# A nanobody against an integron gene cassette protein

The target is an integron gene cassette protein from Planctomycetia, possibly a single domain of it: MTETLHNGWTLRFRPNVHMYCHELTATRGDHELQVSCEDMPSGGVGIWPYSLEFDTATYADLLVALRSWAADLDADYRLYVSRDEFETN

The starting nanobody, numbered sequentially along its chain, is: QVKLEESGGGLVQAGGSLRLSCAASGRTFSLYSMGWFRQTPGKERELVAAINWISGITHYADSVKGRFTISRDNAKSTVYLQMNSLKPEDTAVYYCAASDGYTYELYWGPGTQVTVSS

Structure prediction before any mutation:
Amino acid sequence: MTETLHNGWTLRFRPNVHMYCHELTATRGDHELQVSCEDMPSGGVGIWPYSLEFDTATYADLLVALRSWAADLDADYRLYVSRDEFETN
Amino acid sequence: QVKLEESGGGLVQAGGSLRLSCAASGRTFSLYSMGWFRQTPGKERELVAAINWISGITHYADSVKGRFTISRDNAKSTVYLQMNSLKPEDTAVYYCAASDGYTYELYWGPGTQVTVSS
């Protein structure tokens, strides 16, 4: 398990908690969100912030944090910020 | 808490097909992933197939790829395992499992027996 700070958010990551799914928990002040994060069958890591009761207009700085966190990974990753993006990629 | 109930197990001849169902009830709004494990006497449970409740992405054990298909019906909080081209080595107790995306707790069903005769 790791904890890192990105754009004011503390991101807690624990790999493969169950069935190829990971813990990715974002906290800032009173906000705590569980972000969907999973190994892709084709390789790499998928991240789906759109899938939890997530208002992107309210949490736009969380998306900046997630992109910064994912970019620091020395691994392939895909960040899906909307259902349309996932379904067309 | 989440409660899981499997159905669809039974006896089938080699080469045949079965469809397992697992219905989740209780606090199903926070489901993260669901899947099927199987266990034979003297061995640990092994993952057979999993589906992410959010993304719909699936994973399969190598031994079942091309023969088994996992699918979901989110409205019914139900996961299915279509098992085709069954072999005697597929004989096992099949367990449904579900994980919670808030607590990361893992829940198990009581299991259903699948027996494939040669």
């Amino acid at each position: 398990m790791t904890e890192t700070l990105h754009n004011g958010w503390t991101l807690r990551f624990r790999p493969n908690v169950h069935m190829y799914c990971h813990e990715l928990t974002a906290t800032r002040g009173d906000h705590e969100l569980q972000v969907s994060c999973e190994d892709m069958p084709s390789g790499g890591v998928g991240i789906w912030p759109y899938s939890l009761e997530f208002d992107t207009a309210t949490y736009a700085d969380l998306l900046v944090a997630l992109r910064s966190w994912a970019a620091d990974l020395d691994a392939d990753y895909r960040l899906y910020v909307s259902r349309d993006e996932f379904e067309t990629n | 808490q989440v409660k899981l109930e499997e159905s669809g197990g039974g006896l089938v001849q080699a080469g045949g097909s079965l469809r397992l169902s697992c219905a989740a009830s209780g606090r199903t709004f926070s489901l993260y992933s669901m899947g099927w494990f199987r266990q034979t006497p003297g061995k640990e449970r092994e993952l057979v197939a999993a589906i992410n409740w959010i993304s719909g992405i699936t994973h399969y054990a190598d031994s079942v790829k091309g023969r088994f298909t996992i699918s979901r019906d989110n409205a019914k909080s139900t996961v299915y395992l279509q098992m085709n081209s069954l072999k005697p080595e597929d004989t096992a107790v099949y367990y449904c499992a579900a994980s919670d995306g808030y607590t990361y707790e893992l829940y198990w069903g009581p299991g259903t027996q699948v027996t494939v005769s040669s």

Every structure here is computed, and every outcome comes from comparing predicted interfaces rather than from measurement.

## 1. N52F+I57L+A97T+L106Q

In the binder's CDR2, Asn52 hydrogen-bonds to the target's Glu38, and Ile57 lies against target residues Glu38, Met40, Pro41, Trp48 and Phe86. In CDR3, Ala97 touches the target's Met19 and Leu106 its His18.

The candidate comes out far behind the starting design in the prediction, with no reliable binding pose. Phenylalanine cannot donate a hydrogen bond to Glu38, a plausible cost, though any of the four mutations could contribute.

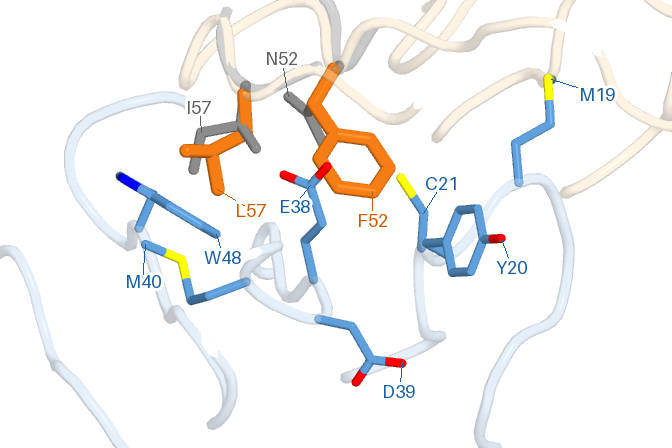
I57L and N52F overlaid on the earlier pose near target Tyr20, Glu38 and Met40, with old side chains gray, new ones orange and target residues blue. Dashes in these pictures mark polar contacts in a single prediction; the text counts only contacts that most of the models share.

## 2. I57L+A97S+A98S+Y102N

Binder Ile57 covers the target's largely hydrophobic patch around Met40 and Trp48. In CDR3, Ala97 rests on target Met19, Ala98 grazes it, and Tyr102 grazes target Gln34.

This combination is predicted to be helpful and becomes the incumbent. Leu57 keeps all of isoleucine's partners, Ser97 hydrogen-bonds to target His18, and Ser98 and Asn102 remain peripheral. Elsewhere, binder Ser33 gains contact with target Cys21, while Tyr104 loses its backbone hydrogen bond to His18. The serine's new bond may explain the gain, but no mutation is isolated.

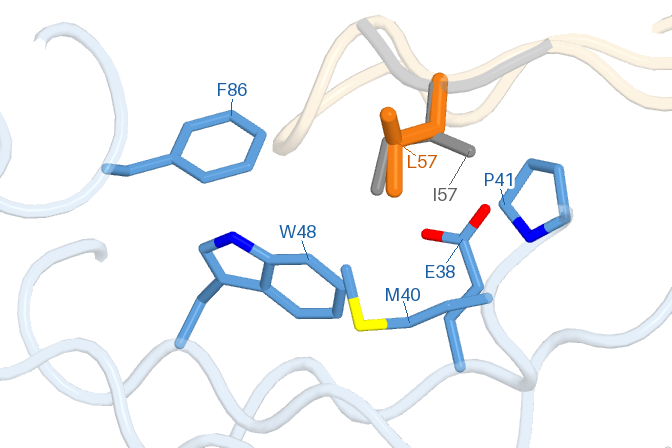
I57L among target Glu38, Met40, Pro41, Trp48 and Phe86.

## 3. Y32F+S55F+Y104H+L106F

Binder Tyr32, in CDR1, hydrogen-bonds to the backbone of target His22 and Cys37, and Ser55, in CDR2, bonds to target Glu38. Tyr104 covers the target's Val17, Glu23 and Gln34, while Leu106 meets its His18.

The set is predicted to be very harmful, and the model cannot place the binder with confidence. Removing two hydrogen-bonding hydroxyls at once is a likely reason.

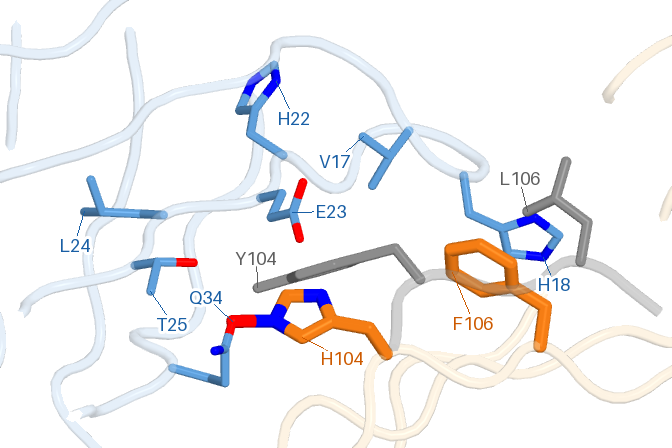
Y104H and L106F near target Val17, His18, Glu23 and Gln34.

## 4. I54V+S98A+D100P+N102F

Binder Ile54, in CDR2, leans on target Ser36. In CDR3, Ser98 and Asn102 only brush the target, and Asp100 has no steady partner.

In the prediction, this candidate falls far behind, without a dependable pose. So few contacts explain little; proline may restrict the shape of CDR3.

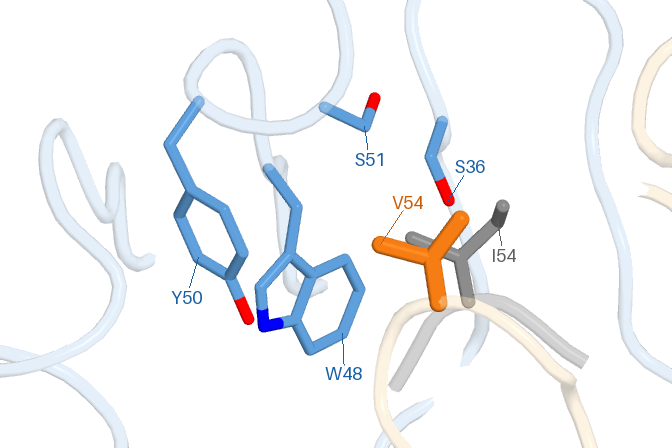
I54V near target Ser36, Trp48, Tyr50 and Ser51.

## 5. S33T+S55V+L57F+H59D

Binder Ser33, in CDR1, hydrogen-bonds to the backbone of target His18. In CDR2, Leu57 fills the hydrophobic patch, Ser55 and His59 both bond to target Glu38, and His59 also bonds to the backbone of target Asp39.

Together, these mutations are predicted to be strongly harmful, leaving the pose uncertain. Valine removes a donor and aspartate brings negative charge toward Glu38, both probably unwelcome at an acidic site.

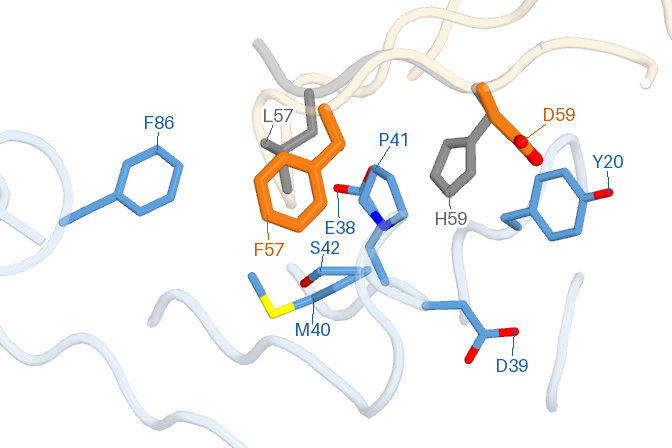
L57F and H59D overlaid on the earlier pose near target Tyr20, Glu38, Asp39 and Pro41.

## 6. A50F+S55Y+S99H+Y104H

Binder Ala50, in CDR2, touches target Met19, and Ser99, in CDR3, touches target His18. Ser55 bonds to the target's Glu38, and Tyr104 lies over its Val17, Glu23 and Gln34.

The candidate comes out far behind in the prediction, with no convincing pose. Three small side chains become rings, so crowding is a reasonable suspicion.

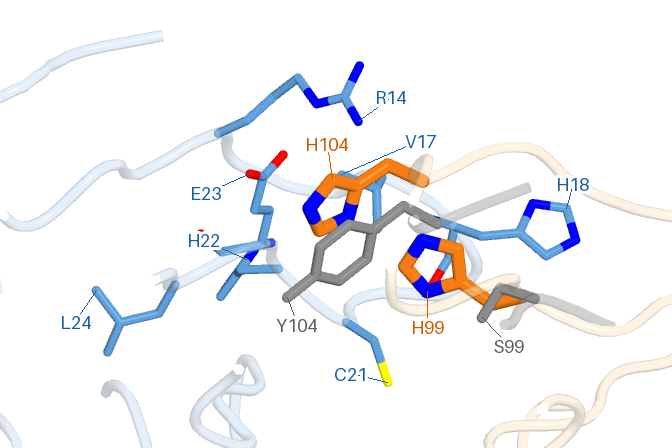
Y104H and S99H overlaid on the earlier pose near target Val17, His18 and Glu23.

## 7. G35P+S97E+G101D+L106M

Binder Gly35, in CDR1, skims target Met19, and Gly101, in CDR3, skims target Gln34. Ser97 hydrogen-bonds to the target's His18, which Leu106 also touches.

Great harm is predicted, and no trustworthy pose emerges. Replacing two glycines may strain the backbone, and glutamate may be too long for the serine's place.

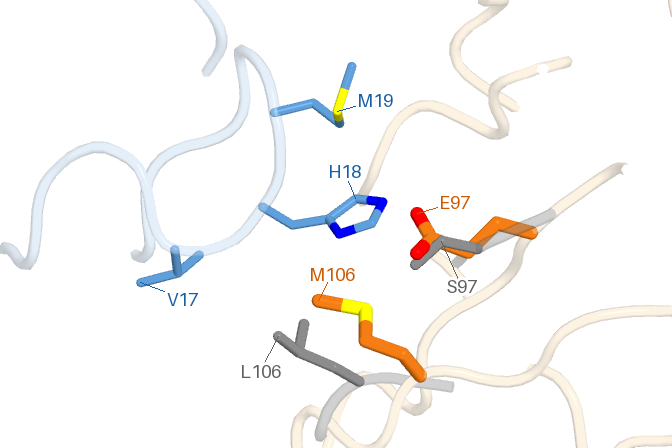
S97E and L106M near target Val17, His18 and Met19.

## 8. A50I

Binder Ala50 offers only a methyl group to Met19, in the target loop running from Val17 to His22.

Isoleucine comes out ahead in the prediction, and this candidate becomes the incumbent. Ile50 contacts target His18 instead of Met19. The gain belongs to this single mutation, and probably reflects a larger hydrophobic side chain filling spare room beside the loop.

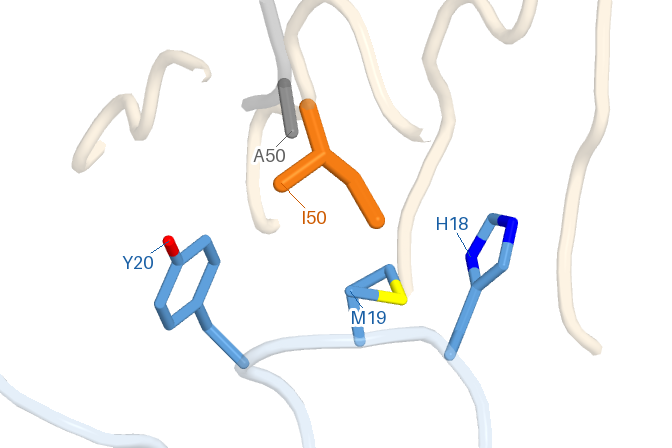
A50I beside target His18, Met19 and Tyr20.

## 9. I50Y

The binder's newly installed Ile50 rests against target His18.

Tyrosine is predicted to be severely harmful, and the pose becomes unreliable. The space seems to fit a branched aliphatic group but not a long, rigid ring, consistent with the earlier candidate containing A50F.

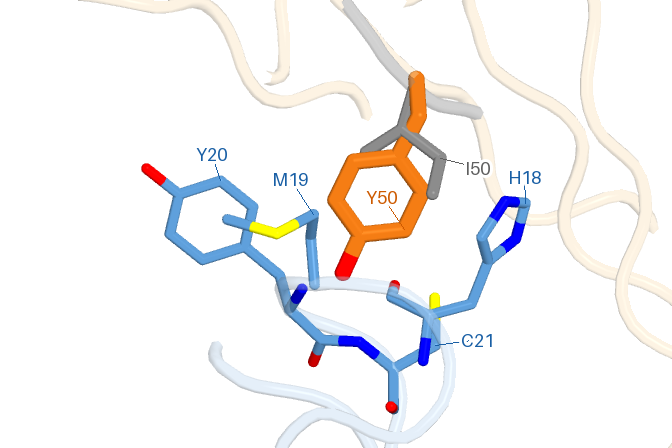
I50Y overlaid on the earlier pose near target His18, Met19, Tyr20 and Cys21.

## 10. N102V

Binder Asn102, in CDR3, makes only glancing contact with target Gln34.

The swap is predicted to be harmless but no improvement, so the incumbent keeps asparagine. Valine touches Gln34 just as lightly, suggesting that polarity matters little at this edge.

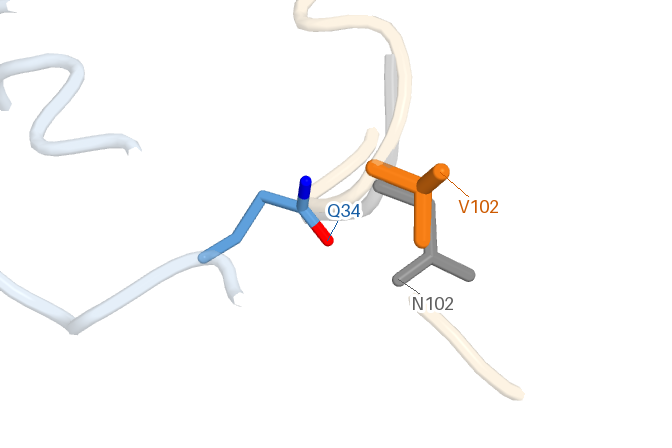
N102V beside target Gln34.

## 11. I50A+S97A+S99E+N102G

Binder Ile50, Ser97 and Ser99 all meet target His18, Ser97 through a hydrogen bond. Asn102 brushes target Gln34.

This candidate comes out far behind in the prediction. Ala50 returns to target Met19, Ala97 only grazes that residue, Glu99 still touches His18, and Gly102 stays peripheral. Binder Ser33 loses its bond to His18 and its contact with target Cys21, and framework Phe37 loses His18 too. A looser hold on this histidine is the likely cause, and reversing the helpful A50I probably contributes.

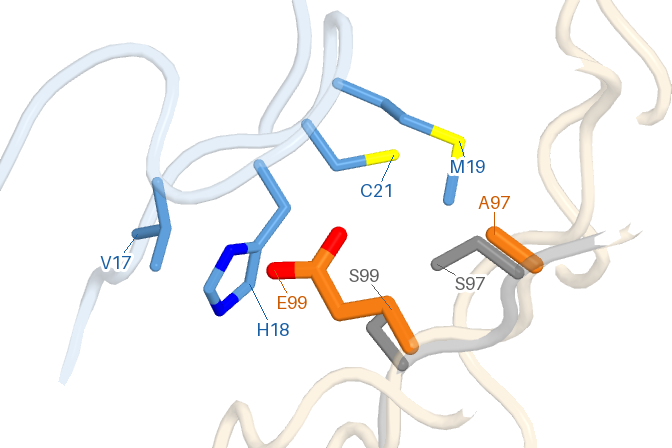
S99E and S97A near target Val17, His18, Met19 and Cys21.

## 12. Y32F+S99A+G101E+Y104S

Binder Tyr32 bonds to the target backbone at His22 and Cys37. Ser99 touches the target's His18, Gly101 skims its Gln34, and Tyr104 spans its Val17, Glu23 and Gln34.

The mutations are predicted to be very harmful as a group, with no secure pose. Losing the hydroxyl of one tyrosine and the ring of the other could each matter.

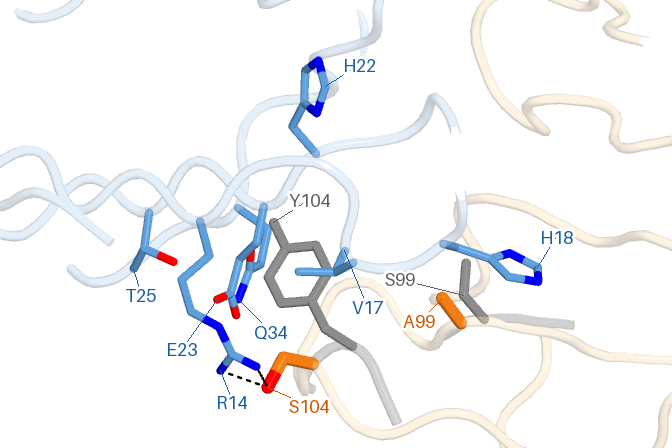
Y104S and S99A near target Val17, His18, Glu23 and Gln34.

## 13. I54L+L57V+S97F+Y104S

Binder Ile54 touches target Ser36, Leu57 covers the hydrophobic patch, Ser97 bonds to target His18, and Tyr104 reaches target Val17, Glu23 and Gln34.

The prediction puts this candidate far behind and settles on no firm pose. Two broad contacts are trimmed while a ring replaces a small hydrogen-bonding residue; their separate costs are unknown.

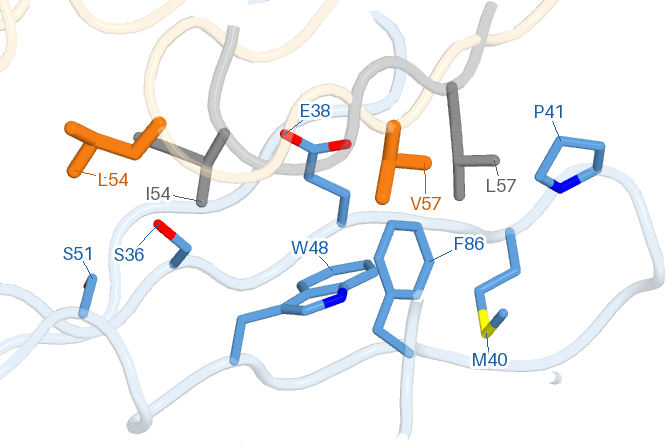
L57V and I54L near target Ser36, Met40, Trp48 and Phe86.

## 14. S55R

Binder Ser55 hydrogen-bonds to target Glu38 and nestles against target Trp48 and Phe86.

Arginine is predicted to be highly harmful, leaving no credible pose. Although its charge complements glutamate, it is probably too large for this spot. Phenylalanine, valine and tyrosine, each tried in combination, are also bulkier than serine.

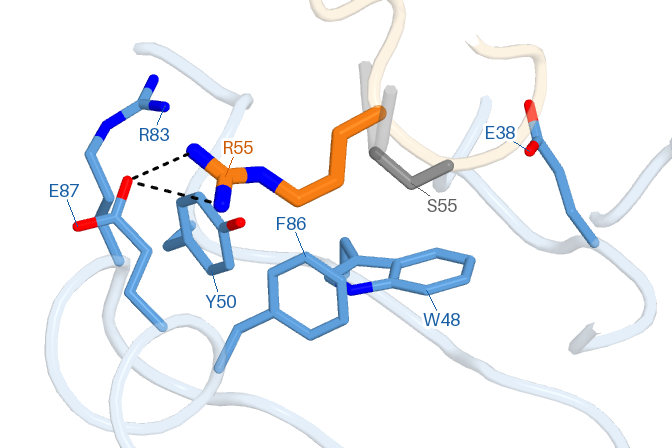
S55R near target Glu38, Trp48, Arg83 and Phe86.

## 15. S99M

Binder Ser99 sits against target His18 without hydrogen-bonding to it.

Methionine comes out far behind in the prediction. It keeps His18 and adds target Val17, and binder Ile50 picks up target Met19 and Tyr20, but binder His59 loses its bond to Glu38. The added packing does not explain the drop; the longer side chain may nudge the binder out of register.

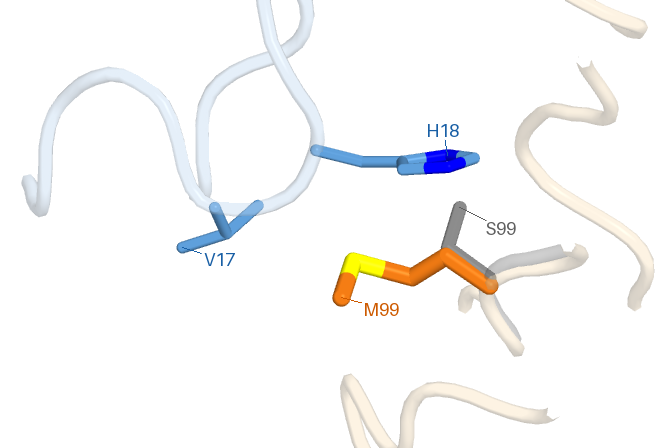
S99M beside target Val17 and His18.

## 16. S99A

Here binder Ser99, next to target His18, gives up its hydroxyl.

The mutation is predicted to be harmless, roughly level with the incumbent, which is retained. Ala99 still touches His18, and binder Ser33 adds packing against it. Small size appears to matter more here than the hydroxyl.

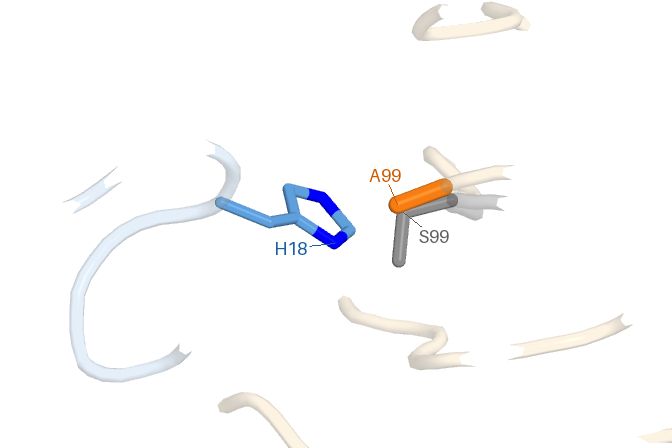
S99A beside target His18.

## 17. S33Y

Binder Ser33 hydrogen-bonds to target His18 and lies against target Cys21.

Tyrosine is predicted to be very harmful, and the binder's placement becomes doubtful. Its ring probably crowds the target loop and carries the hydroxyl too far out to reach the same partner.

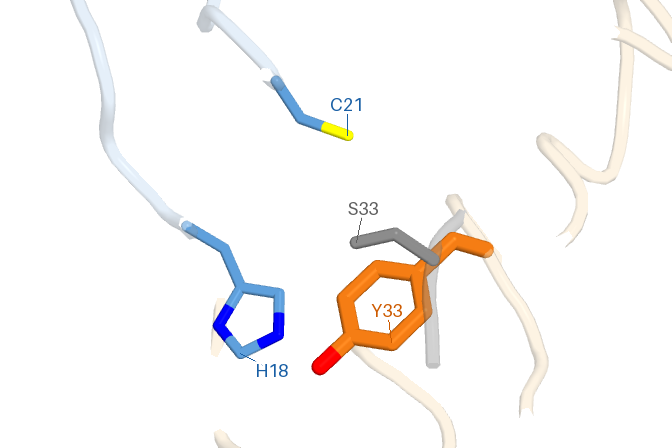
S33Y near target His18 and Cys21.

## 18. Y32T

Binder Tyr32 lies against target Cys21 and Ser36 and bonds to the backbone of target His22 and Cys37.

With threonine, the candidate comes out far behind in the prediction and lacks a reliable pose. Threonine offers a hydroxyl without the reach, whereas phenylalanine, tried only in combinations, offers the ring without the hydroxyl. The site probably needs both.

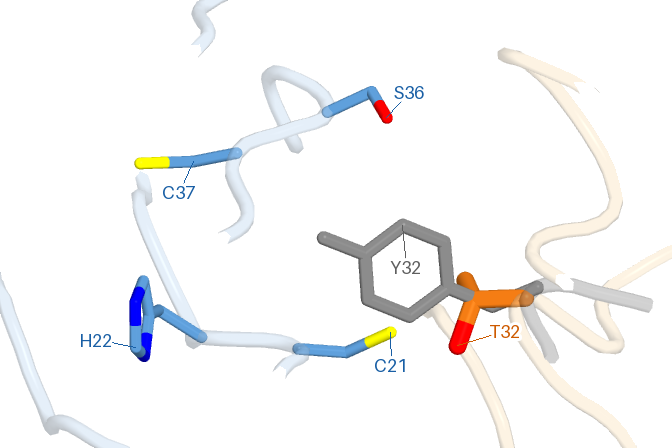
Y32T near target Cys21, His22, Ser36 and Cys37.

## The final design and what the target favors

The best design is candidate 8, carrying A50I+I57L+A97S+A98S+Y102N: QVKLEESGGGLVQAGGSLRLSCAASGRTFSLYSMGWFRQTPGKERELVAIINWISGLTHYADSVKGRFTISRDNAKSTVYLQMNSLKPEDTAVYYCSSSDGNTYELYWGPGTQVTVSS

It comes out far ahead of the start in the prediction, although its modelled interface is only moderately confident.

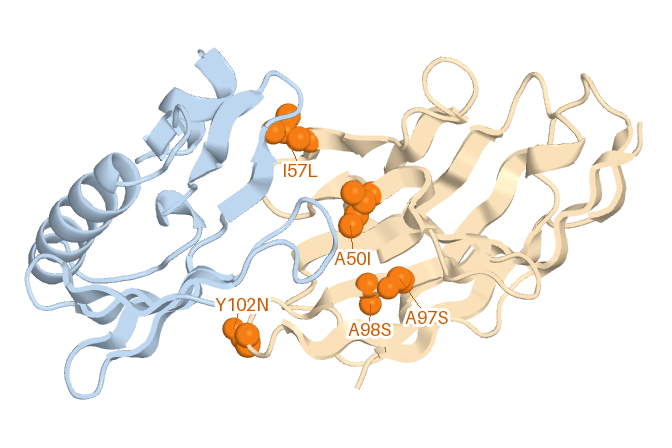
The final complex, with the target pale blue, the binder pale orange and the side chains that differ from the start as orange spheres.

The predictions favor a close fit around the target's His18 loop. Binder Ser33 and Ser97 supply hydrogen bonds, Ile50 supplies aliphatic bulk, and Leu106 and framework Phe37 and Leu47 complete the packing. Position 99 does best small, as serine or alanine. Tyr32 appears to anchor the binder to the target backbone, and Tyr104 is worth keeping, though it was never changed alone.

At the target's Glu38, the favored design presents hydrogen-bond donors from binder Asn52, Ser55 and His59, with Leu57 covering the neighboring hydrophobic patch. Peripheral position 102 accepts asparagine or valine.

The predictions argue against tyrosine at binder positions 33 and 50, arginine at 55, methionine at 99 and shortening Tyr32 to threonine. Less directly, they also discourage removing the donors around Glu38 or placing an acid beside it.